Mutating a minibinder against a nuclear transport factor 2 family protein

The target is a nuclear transport factor 2 family protein from Sporichthya, and the sequence used here may represent just one domain of it.

Target sequence: MSMPAVLEDFFAAIEKRDVEAMSACFTEDATYATAVPLPALVGREAIVTMFGSLLGAVGSARFEIVGYTVDGDRVWTERIDHFTFGDRPVAIECMGVFELVEGDRIKAVRDYVDMNTWRERKGA

The site has three main parts: a loop running from Thr34 to Leu41, a helix carrying Glu45, Thr49, Met50, Ser53 and Leu54, and another helical stretch carrying Met115, Trp118, Arg119 and Lys122. The binder is a 63-residue helical protein that meets this surface chiefly through its second and fourth helices.

Starting binder sequence: MKPTYTIEELREIYREGDPRIFAIIRYVLMFGEDDYTDEELEEAYQLLEQLSPEAAEALRRLQ

Here is the predicted structure of the unmutated complex.
Amino acid sequence: MSMPAVLEDFFAAIEKRDVEAMSACFTEDATYATAVPLPALVGREAIVTMFGSLLGAVGSARFEIVGYTVDGDRVWTERIDHFTFGDRPVAIECMGVFELVEGDRIKAVRDYVDMNTWRERKGA
Amino acid sequence: MKPTYTIEELREIYREGDPRIFAIIRYVLMFGEDDYTDEELEEAYQLLEQLSPEAAEALRRLQ
Repeated sequence: MSMPAVLEDFFAAIEKRDVEAMSACFTEDATYATAVPLPALVGREAIVTMFGSLLGAVGSARFEIVGYTVDGDRVWTERIDHFTFGDRPVAIECMGVFELVEGDRIKAVRDYVDMNTWRERKGA
Repeated sequence: MKPTYTIEELREIYREGDPRIFAIIRYVLMFGEDDYTDEELEEAYQLLEQLSPEAAEALRRLQ
């Protein structure tokens, strides 16, 4: 199956740094685990606060989808997340799973990422 | 470059019980580190520990 439209909208919203469009992709009670096993952000307001802060701070953002698999309401993605802090590009590999409500909105996200690698690359 | 949140702003948001504080501190510690001194980052960890000891412990272990 092809990538659900809501996920294409989410990735596009990240790239456009369009916080309102990004927010509309989630259910009100959605969860986002930004780096399993850290406890998830709970609720749309928390997700928007965290990502809104990030998107306001970077010069650019883009979630590159390397590959994905759709299994009903669950989409497994291999990503490379690209950011610029000032003029400095930083990228990090991430495996993320998206759980959807009837294929329409995002109910939960779990991102698996090597935080030590992220910190080394961001600090370099 | 100015940080998205100064340490004084974090203290005030925390003191006032703003429900957004958990997400803001998570942003600071995961993405905003370069904008803060080591002492300011340690204070942010202490605030996170007050809010969620589990999150603070998990984040320290991932380092």

All structures here are modeled, so every effect on binding is a prediction and not a measurement. Each mutant is built from, and compared with, the best design so far, called the parent sequence. Mutations are always in the binder.

1. The first mutation is p.Arg26Gln, in the binder's second helix. Arg26 lies against the target's loop, where it touches Leu38 and forms hydrogen bonds to Thr34 and the backbone of Pro39. This mutation is predicted to leave the binder holding the target more tightly. Gln26 keeps the bond to Thr34, gives up the other two contacts and meets the target's Met50. A neutral amide may suit these largely nonpolar surroundings because it can hydrogen-bond without burying a charge. This mutant becomes the parent sequence.

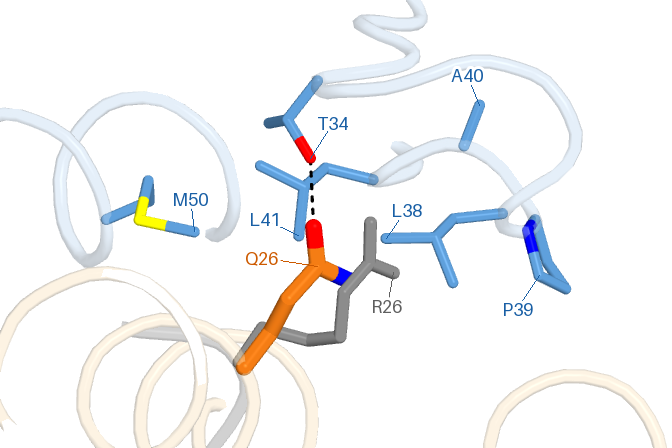
The p.Arg26Gln site, with the old side chain in gray, the new one in orange and target residues, including Thr34, Leu38, Pro39 and Met50, in blue. Throughout, dashed lines are the polar contacts of just the one model drawn; a bond that most other predictions lack is treated as absent in the text.

2. One turn along the helix comes p.Met30Leu. The side chain of Met30 rests against the target's Thr34, Leu38 and Met115, while its backbone hydrogen-bonds to Trp118. With p.Met30Leu, the binder is predicted to grip the target about as well as before. Leu30 retains Thr34 and the backbone bond but loses Leu38 and Met115. Nearby, the binder's Phe31 gains a contact with Thr34 and its Gln26 loses Met50. Leucine is presumably close enough to methionine in size and hydrophobicity to stand in for it. The parent sequence is unchanged.

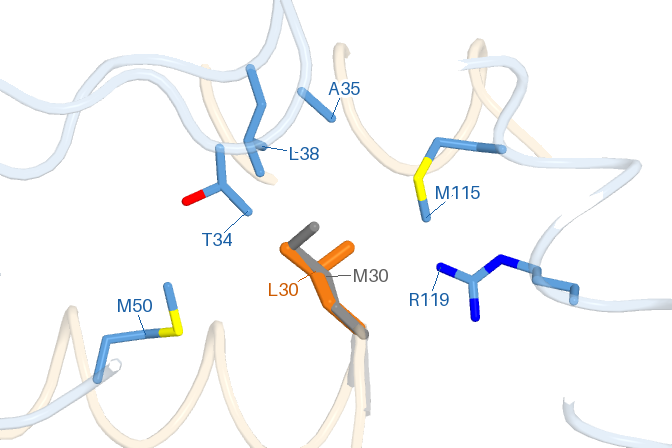
The p.Met30Leu site, with target residues Thr34, Leu38 and Met115.

3. The mutation p.Arg20Thr falls near the beginning of the second helix, where Arg20 leans against Glu45 and Thr49 of the target. The prediction for p.Arg20Thr is a far worse binder. Thr20 touches the same two residues, so the contacts alone do not explain the drop. One possibility is that arginine's positive charge complements Glu45, even though the model shows no salt bridge between them. Arg20 is retained.

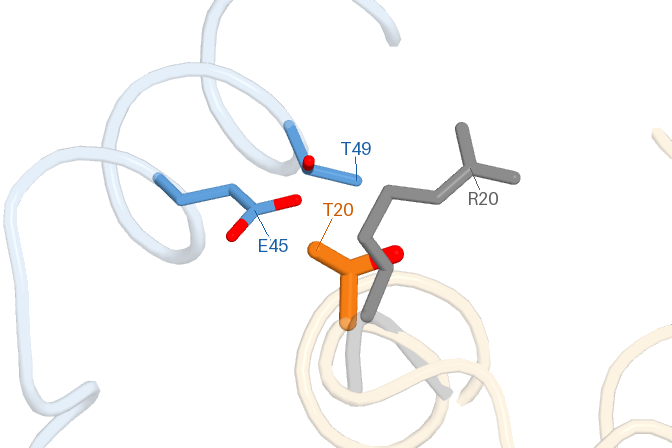
The p.Arg20Thr site, with target residues Glu45 and Thr49.

4. In p.Met30Lys, another long, flexible side chain replaces the methionine that contacts the target's Thr34, Leu38 and Met115. Once this mutant is considered, binding is expected to decrease sharply relative to the parent sequence. The model cannot place the binder on the target reliably, so there are no new contacts to read. Lysine would bring a charged amine into a mostly hydrophobic patch, and the cost of stripping away its water is a likely cause. Met30 stays.

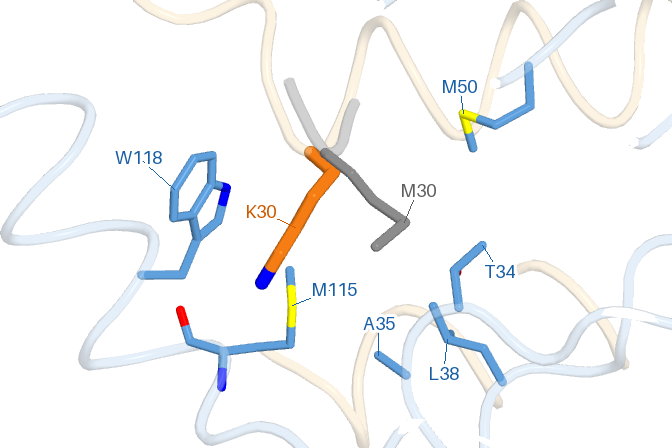
The p.Met30Lys mutant laid onto the parent's pose, with target residues Thr34, Leu38, Met115 and Trp118.

5. Two mutations in the second helix come together in p.Ile24Thr + p.Gln26Asn. Ile24 touches the target's Thr49, while Gln26 hydrogen-bonds to Thr34 and touches Met50. In the presence of this pair, predicted binding appears greatly diminished. No dependable binding arrangement emerges. Threonine offers less nonpolar surface than isoleucine, asparagine has a shorter reach than glutamine, and both are less favorable in a helix. Either mutation or both could be responsible, and neither is kept.

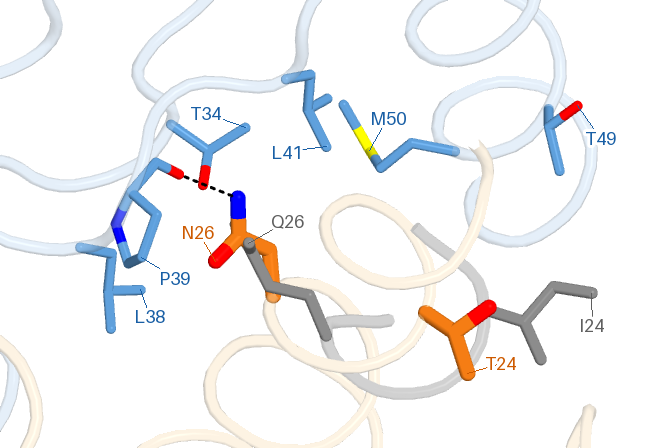
The p.Ile24Thr + p.Gln26Asn sites, with target residues Thr34, Thr49 and Met50.

6. The mutation p.Met30Phe puts an aromatic ring where methionine meets the target's Thr34, Leu38 and Met115. It is predicted to leave the binder attached to the target much less tightly. Phe30 keeps Leu38, Met115 and the backbone bond to Trp118, and exchanges Thr34 for Ala35. Elsewhere, the binder's Gln26 bonds to the backbone of Pro39 and the backbone of its Leu62 bonds to Asn116, but Phe22 loses the target's Leu41 and Gln26 loses Met50. These shifts suggest that the rigid ring is too bulky to fit without disturbing its neighbors. Since leucine is tolerated and lysine is not, the position seems to call for a nonpolar side chain of moderate size. The parent sequence stands.

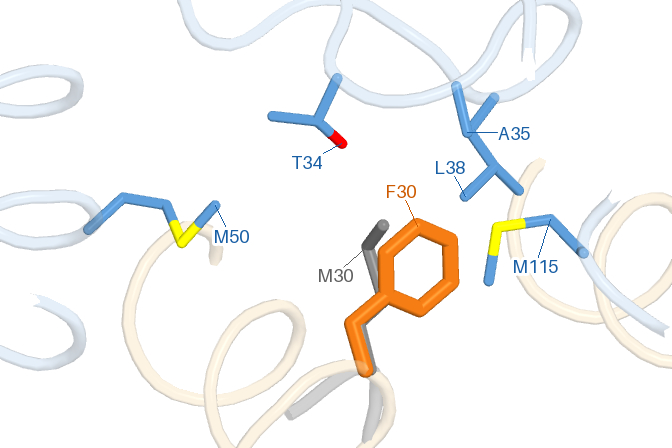
The p.Met30Phe site, with target residues Thr34, Ala35, Leu38 and Met115.

7. The pair p.Ala23Ser + p.Ala55Val alters two small interface residues. Ala23, in the second helix, sits against the target's Ala46 and Thr49, and Ala55, in the fourth, sits against Pro39. With these mutations, the binder is expected to grip the target far worse. Its position on the target becomes uncertain. Alanine lets a helix approach a surface closely, so a hydroxyl at position 23 might be buried without a partner, or a branched valine at 55 might crowd the loop. The two effects cannot be separated, and both alanines remain.

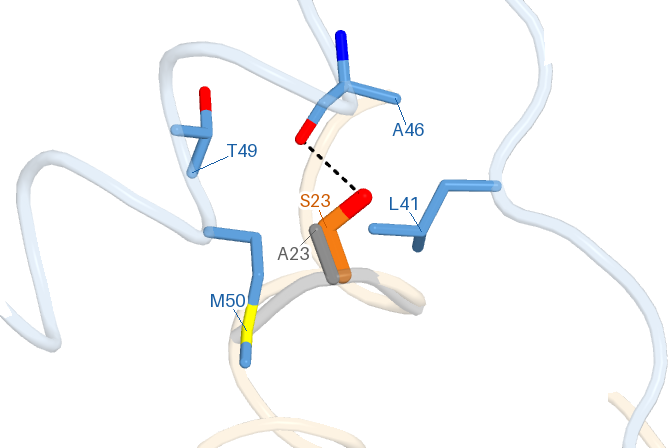
The p.Ala23Ser site of the double mutant, with target residues Ala46, Thr49 and Met50.

8. The mutation p.Arg20Glu reverses the charge of the residue that lies against the target's Glu45 and Thr49. For p.Arg20Glu, the model predicts a much poorer binder. It finds no convincing way to dock this mutant. Repulsion between the new glutamate and the target's Glu45 is plausible, and together with the threonine result it suggests that a long, positively charged side chain is useful here. The parent sequence keeps its arginine.

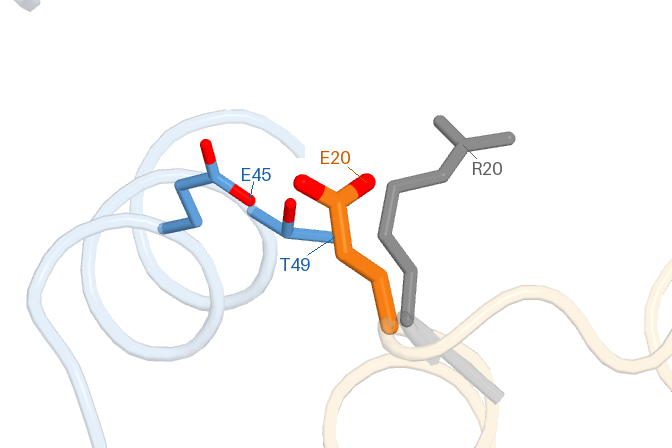
The p.Arg20Glu site, with target residues Glu45 and Thr49.

9. The mutations p.Met1Phe + p.Pro3Thr lie in the binder's N-terminal loop, where neither Met1 nor Pro3 makes lasting contact with the target. Once this mutant is considered, binding is expected to increase relative to the parent sequence. Phe1 now lies against the target's Val19, Val48 and Gly52, Thr3 covers Gly56 and Ala57, and the backbone of Lys2 hydrogen-bonds to Ser53. The binder's Tyr5 gives up its hydrogen bond and close packing with that serine. The loop seems to extend the interface along the target's helix, whose glycines leave room for a close approach. The ring may supply a hydrophobic anchor and the loss of proline may free the backbone, but neither mutation can be credited alone. Both enter the parent sequence.

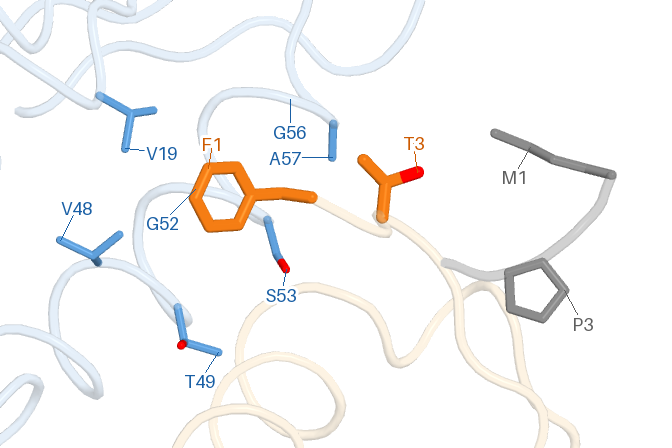
The p.Met1Phe + p.Pro3Thr sites, with the old binder laid onto the new pose beside target residues Val19, Val48, Gly52, Gly56 and Ala57.

10. In p.Ile24Ser + p.Ala55Glu, polar side chains replace Ile24, which touches the target's Thr49, and Ala55, which touches Pro39. In the presence of these mutations, modeled binding appears severely diminished. The complex has no trustworthy structure. Serine would remove most of the nonpolar surface at position 24, and glutamate would press a larger, charged group toward the target's proline. Both positions have now featured in two unfavorable pairs, but neither has been changed alone, so the cause remains open. The parent sequence is retained.

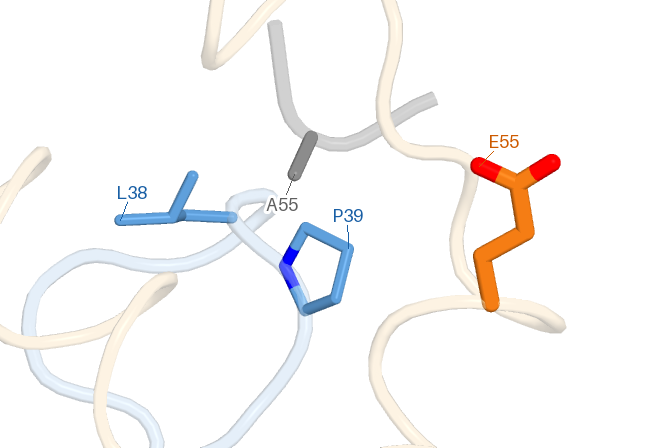
The p.Ala55Glu site of the double mutant, laid onto the parent's pose, with target residues Leu38 and Pro39.

11. The mutation p.Phe22Tyr adds a hydroxyl to a ring in the second helix that contacts the target's Leu41. It is predicted to leave the binder holding the target more tightly. Tyr22 keeps Leu41 and also rests against Pro39, forming a hydrogen bond to that residue's backbone. The binder's Gln26 settles against Thr34, while Met30 loses its contact there. A loop often has backbone groups free for bonding, and tyrosine seems to reach one without sacrificing the ring's packing. This mutation is carried forward.

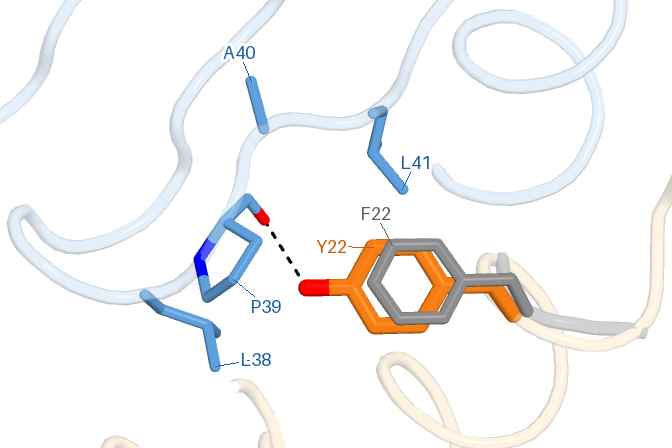
The p.Phe22Tyr site, with target residues Leu38, Pro39, Ala40 and Leu41.

12. The converse exchange, p.Tyr5Phe, removes a hydroxyl in the N-terminal loop, where Tyr5 now only grazes the target's Ser53. With p.Tyr5Phe, the binder's predicted grip on the target is about the same. Phe5 brushes the serine just as lightly, so the hydroxyl apparently contributes little in this arrangement of the loop. The parent sequence keeps Tyr5.

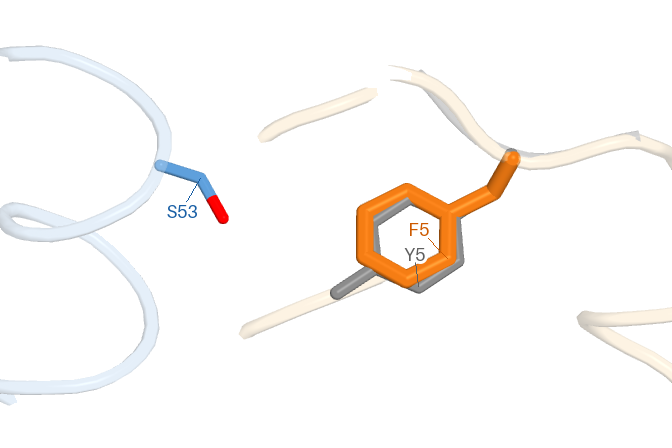
The p.Tyr5Phe site, with target residue Ser53.

13. The mutation p.Ile13Met lies in the first helix, where Ile13 has no persistent contact with the target. The prediction for p.Ile13Met is essentially no change in binding. Met13 also stays clear of the target, although the binder's Tyr5 regains a hydrogen bond to Ser53. A conservative exchange away from the interface probably leaves the binding surface much as it was. It is not adopted.

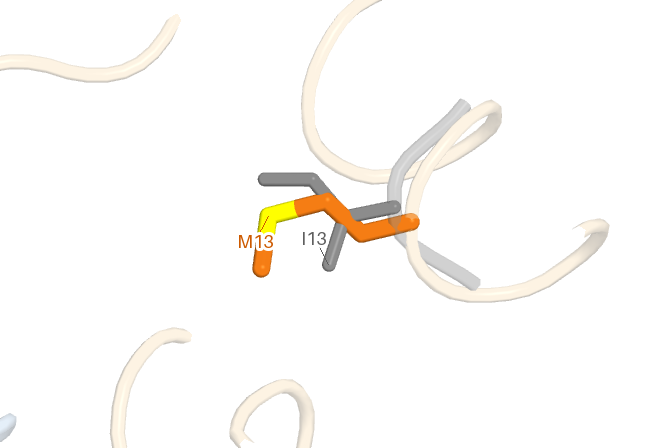
The p.Ile13Met site, with no target residue near enough to be drawn.

14. In p.Tyr27Arg, the second helix loses a ring that lies across the target's Ser53 and Leu54. Once this mutant is considered, binding is expected to fall far below that of the parent sequence. Arg27 touches Met50 and Ser53 and hydrogen-bonds to the latter, and the binder's Met30 regains Thr34, but the contact with Leu54 disappears. The added hydrogen bond probably cannot repay the loss of aromatic packing and the placement of a charge beside hydrophobic residues. Tyr27 stays.

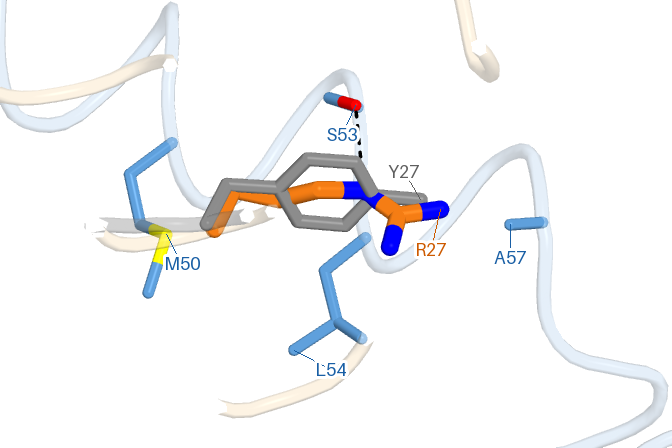
The p.Tyr27Arg site, with target residues Met50, Ser53 and Leu54.

15. The mutation p.Tyr22Ile replaces the residue that touches the target's Pro39 and Leu41 and bonds to the Pro39 backbone. In its presence, computed binding appears strongly diminished. Ile22 makes no sustained contact with the target, and the binder's Gln26 loses its hydrogen bond to Thr34 along with its packing against Thr34 and Leu38. The backbone of Leu62 gains a bond to the target's Arg119. Isoleucine seems too short to reach the loop, which both phenylalanine and tyrosine can do, and the ring may also help to position Gln26. Tyr22 is retained.

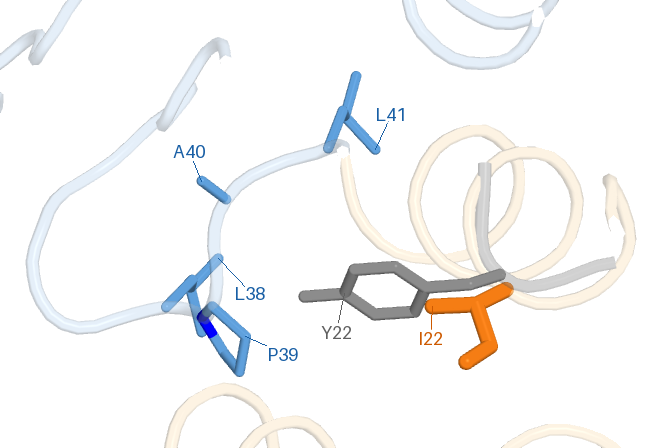
The p.Tyr22Ile site, with target residues Leu38, Pro39 and Leu41.

16. The mutation p.Phe1Tyr adds a hydroxyl to the N-terminal ring, which in the current parent sequence contacts the target's Val19, Val48, Thr49 and Gly52. It is expected to leave the binder holding the target about as tightly as before. Tyr1 touches the same residues and forms no new hydrogen bond. The ring presumably does the work, and the hydroxyl, unlike that of Tyr22, finds no partner on the target. Phe1 remains.

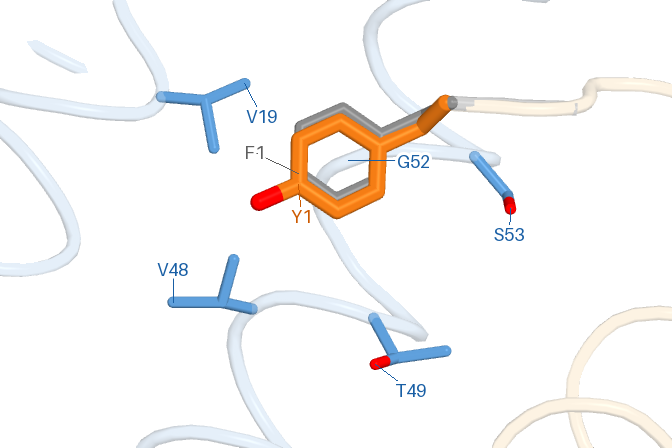
The p.Phe1Tyr site, with target residues Val19, Val48, Thr49 and Gly52.

17. In p.Tyr5Leu, an aliphatic side chain replaces the ring that makes only glancing contact with the target's Ser53. With p.Tyr5Leu, the binder is predicted to grip the target worse. Leu5 has no stable contact with the target, Phe1 loses Val19 and Val48, and the backbone of Lys2 no longer bonds to Ser53. Because phenylalanine is tolerated here, an aromatic ring at position 5 may brace the N-terminal loop so that its other residues can reach the target. The mutation is not kept.

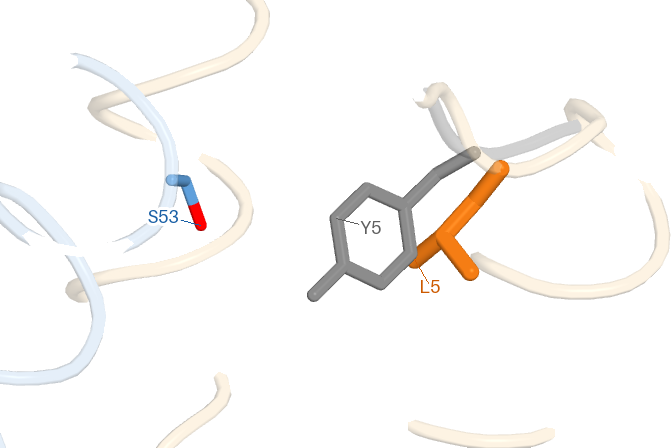
The p.Tyr5Leu site, with target residue Ser53.

The best design overall is the one reached in mutant 11, carrying p.Met1Phe + p.Pro3Thr + p.Phe22Tyr + p.Arg26Gln. It is predicted to bind far better than the starting design, and its interface is modeled with confidence.

Final binder sequence: FKTTYTIEELREIYREGDPRIYAIIQYVLMFGEDDYTDEELEEAYQLLEQLSPEAAEALRRLQ

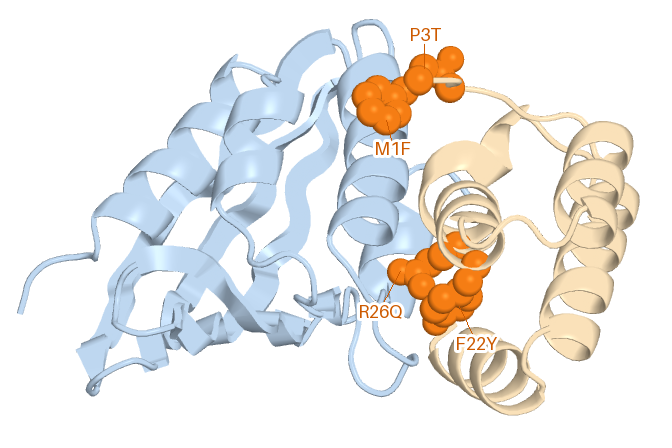
The whole final complex, with the target in pale blue, the binder in pale orange and the side chains that differ from the start as orange spheres.

Against this target, the predictions favor an interface carried by the binder's second helix. Facing the target's loop, they favor an aromatic residue at position 22, with tyrosine best for its bond to the Pro39 backbone, and glutamine over arginine at 26, beside Thr34. Facing the target's helix, they favor arginine at 20, near Glu45, and tyrosine at 27, over Ser53 and Leu54. Position 30, beside Met115, suits methionine or leucine. At the N-terminus, they favor phenylalanine or tyrosine at 1, near Val19 and Val48, in company with Thr3, and an aromatic ring at 5.

Other modeled contacts are not tested by mutation. The binder's Phe31 lies against the target's Met50, Leu54 and Trp118, its Glu33 forms a salt bridge with Arg119, and its Asp34 pairs with Arg88 and Lys122. In the fourth helix, Ala58, Leu59 and Leu62 cover the target's loop around Pro37 and Leu38.

The predictions argue against a positive charge at 27 or 30, a bulky ring at 30, threonine or glutamate at 20, and trading the rings at 5 and 22 for aliphatic side chains. Ala23, Ile24 and Ala55 are best left as they are, although the evidence for them comes only from paired mutations.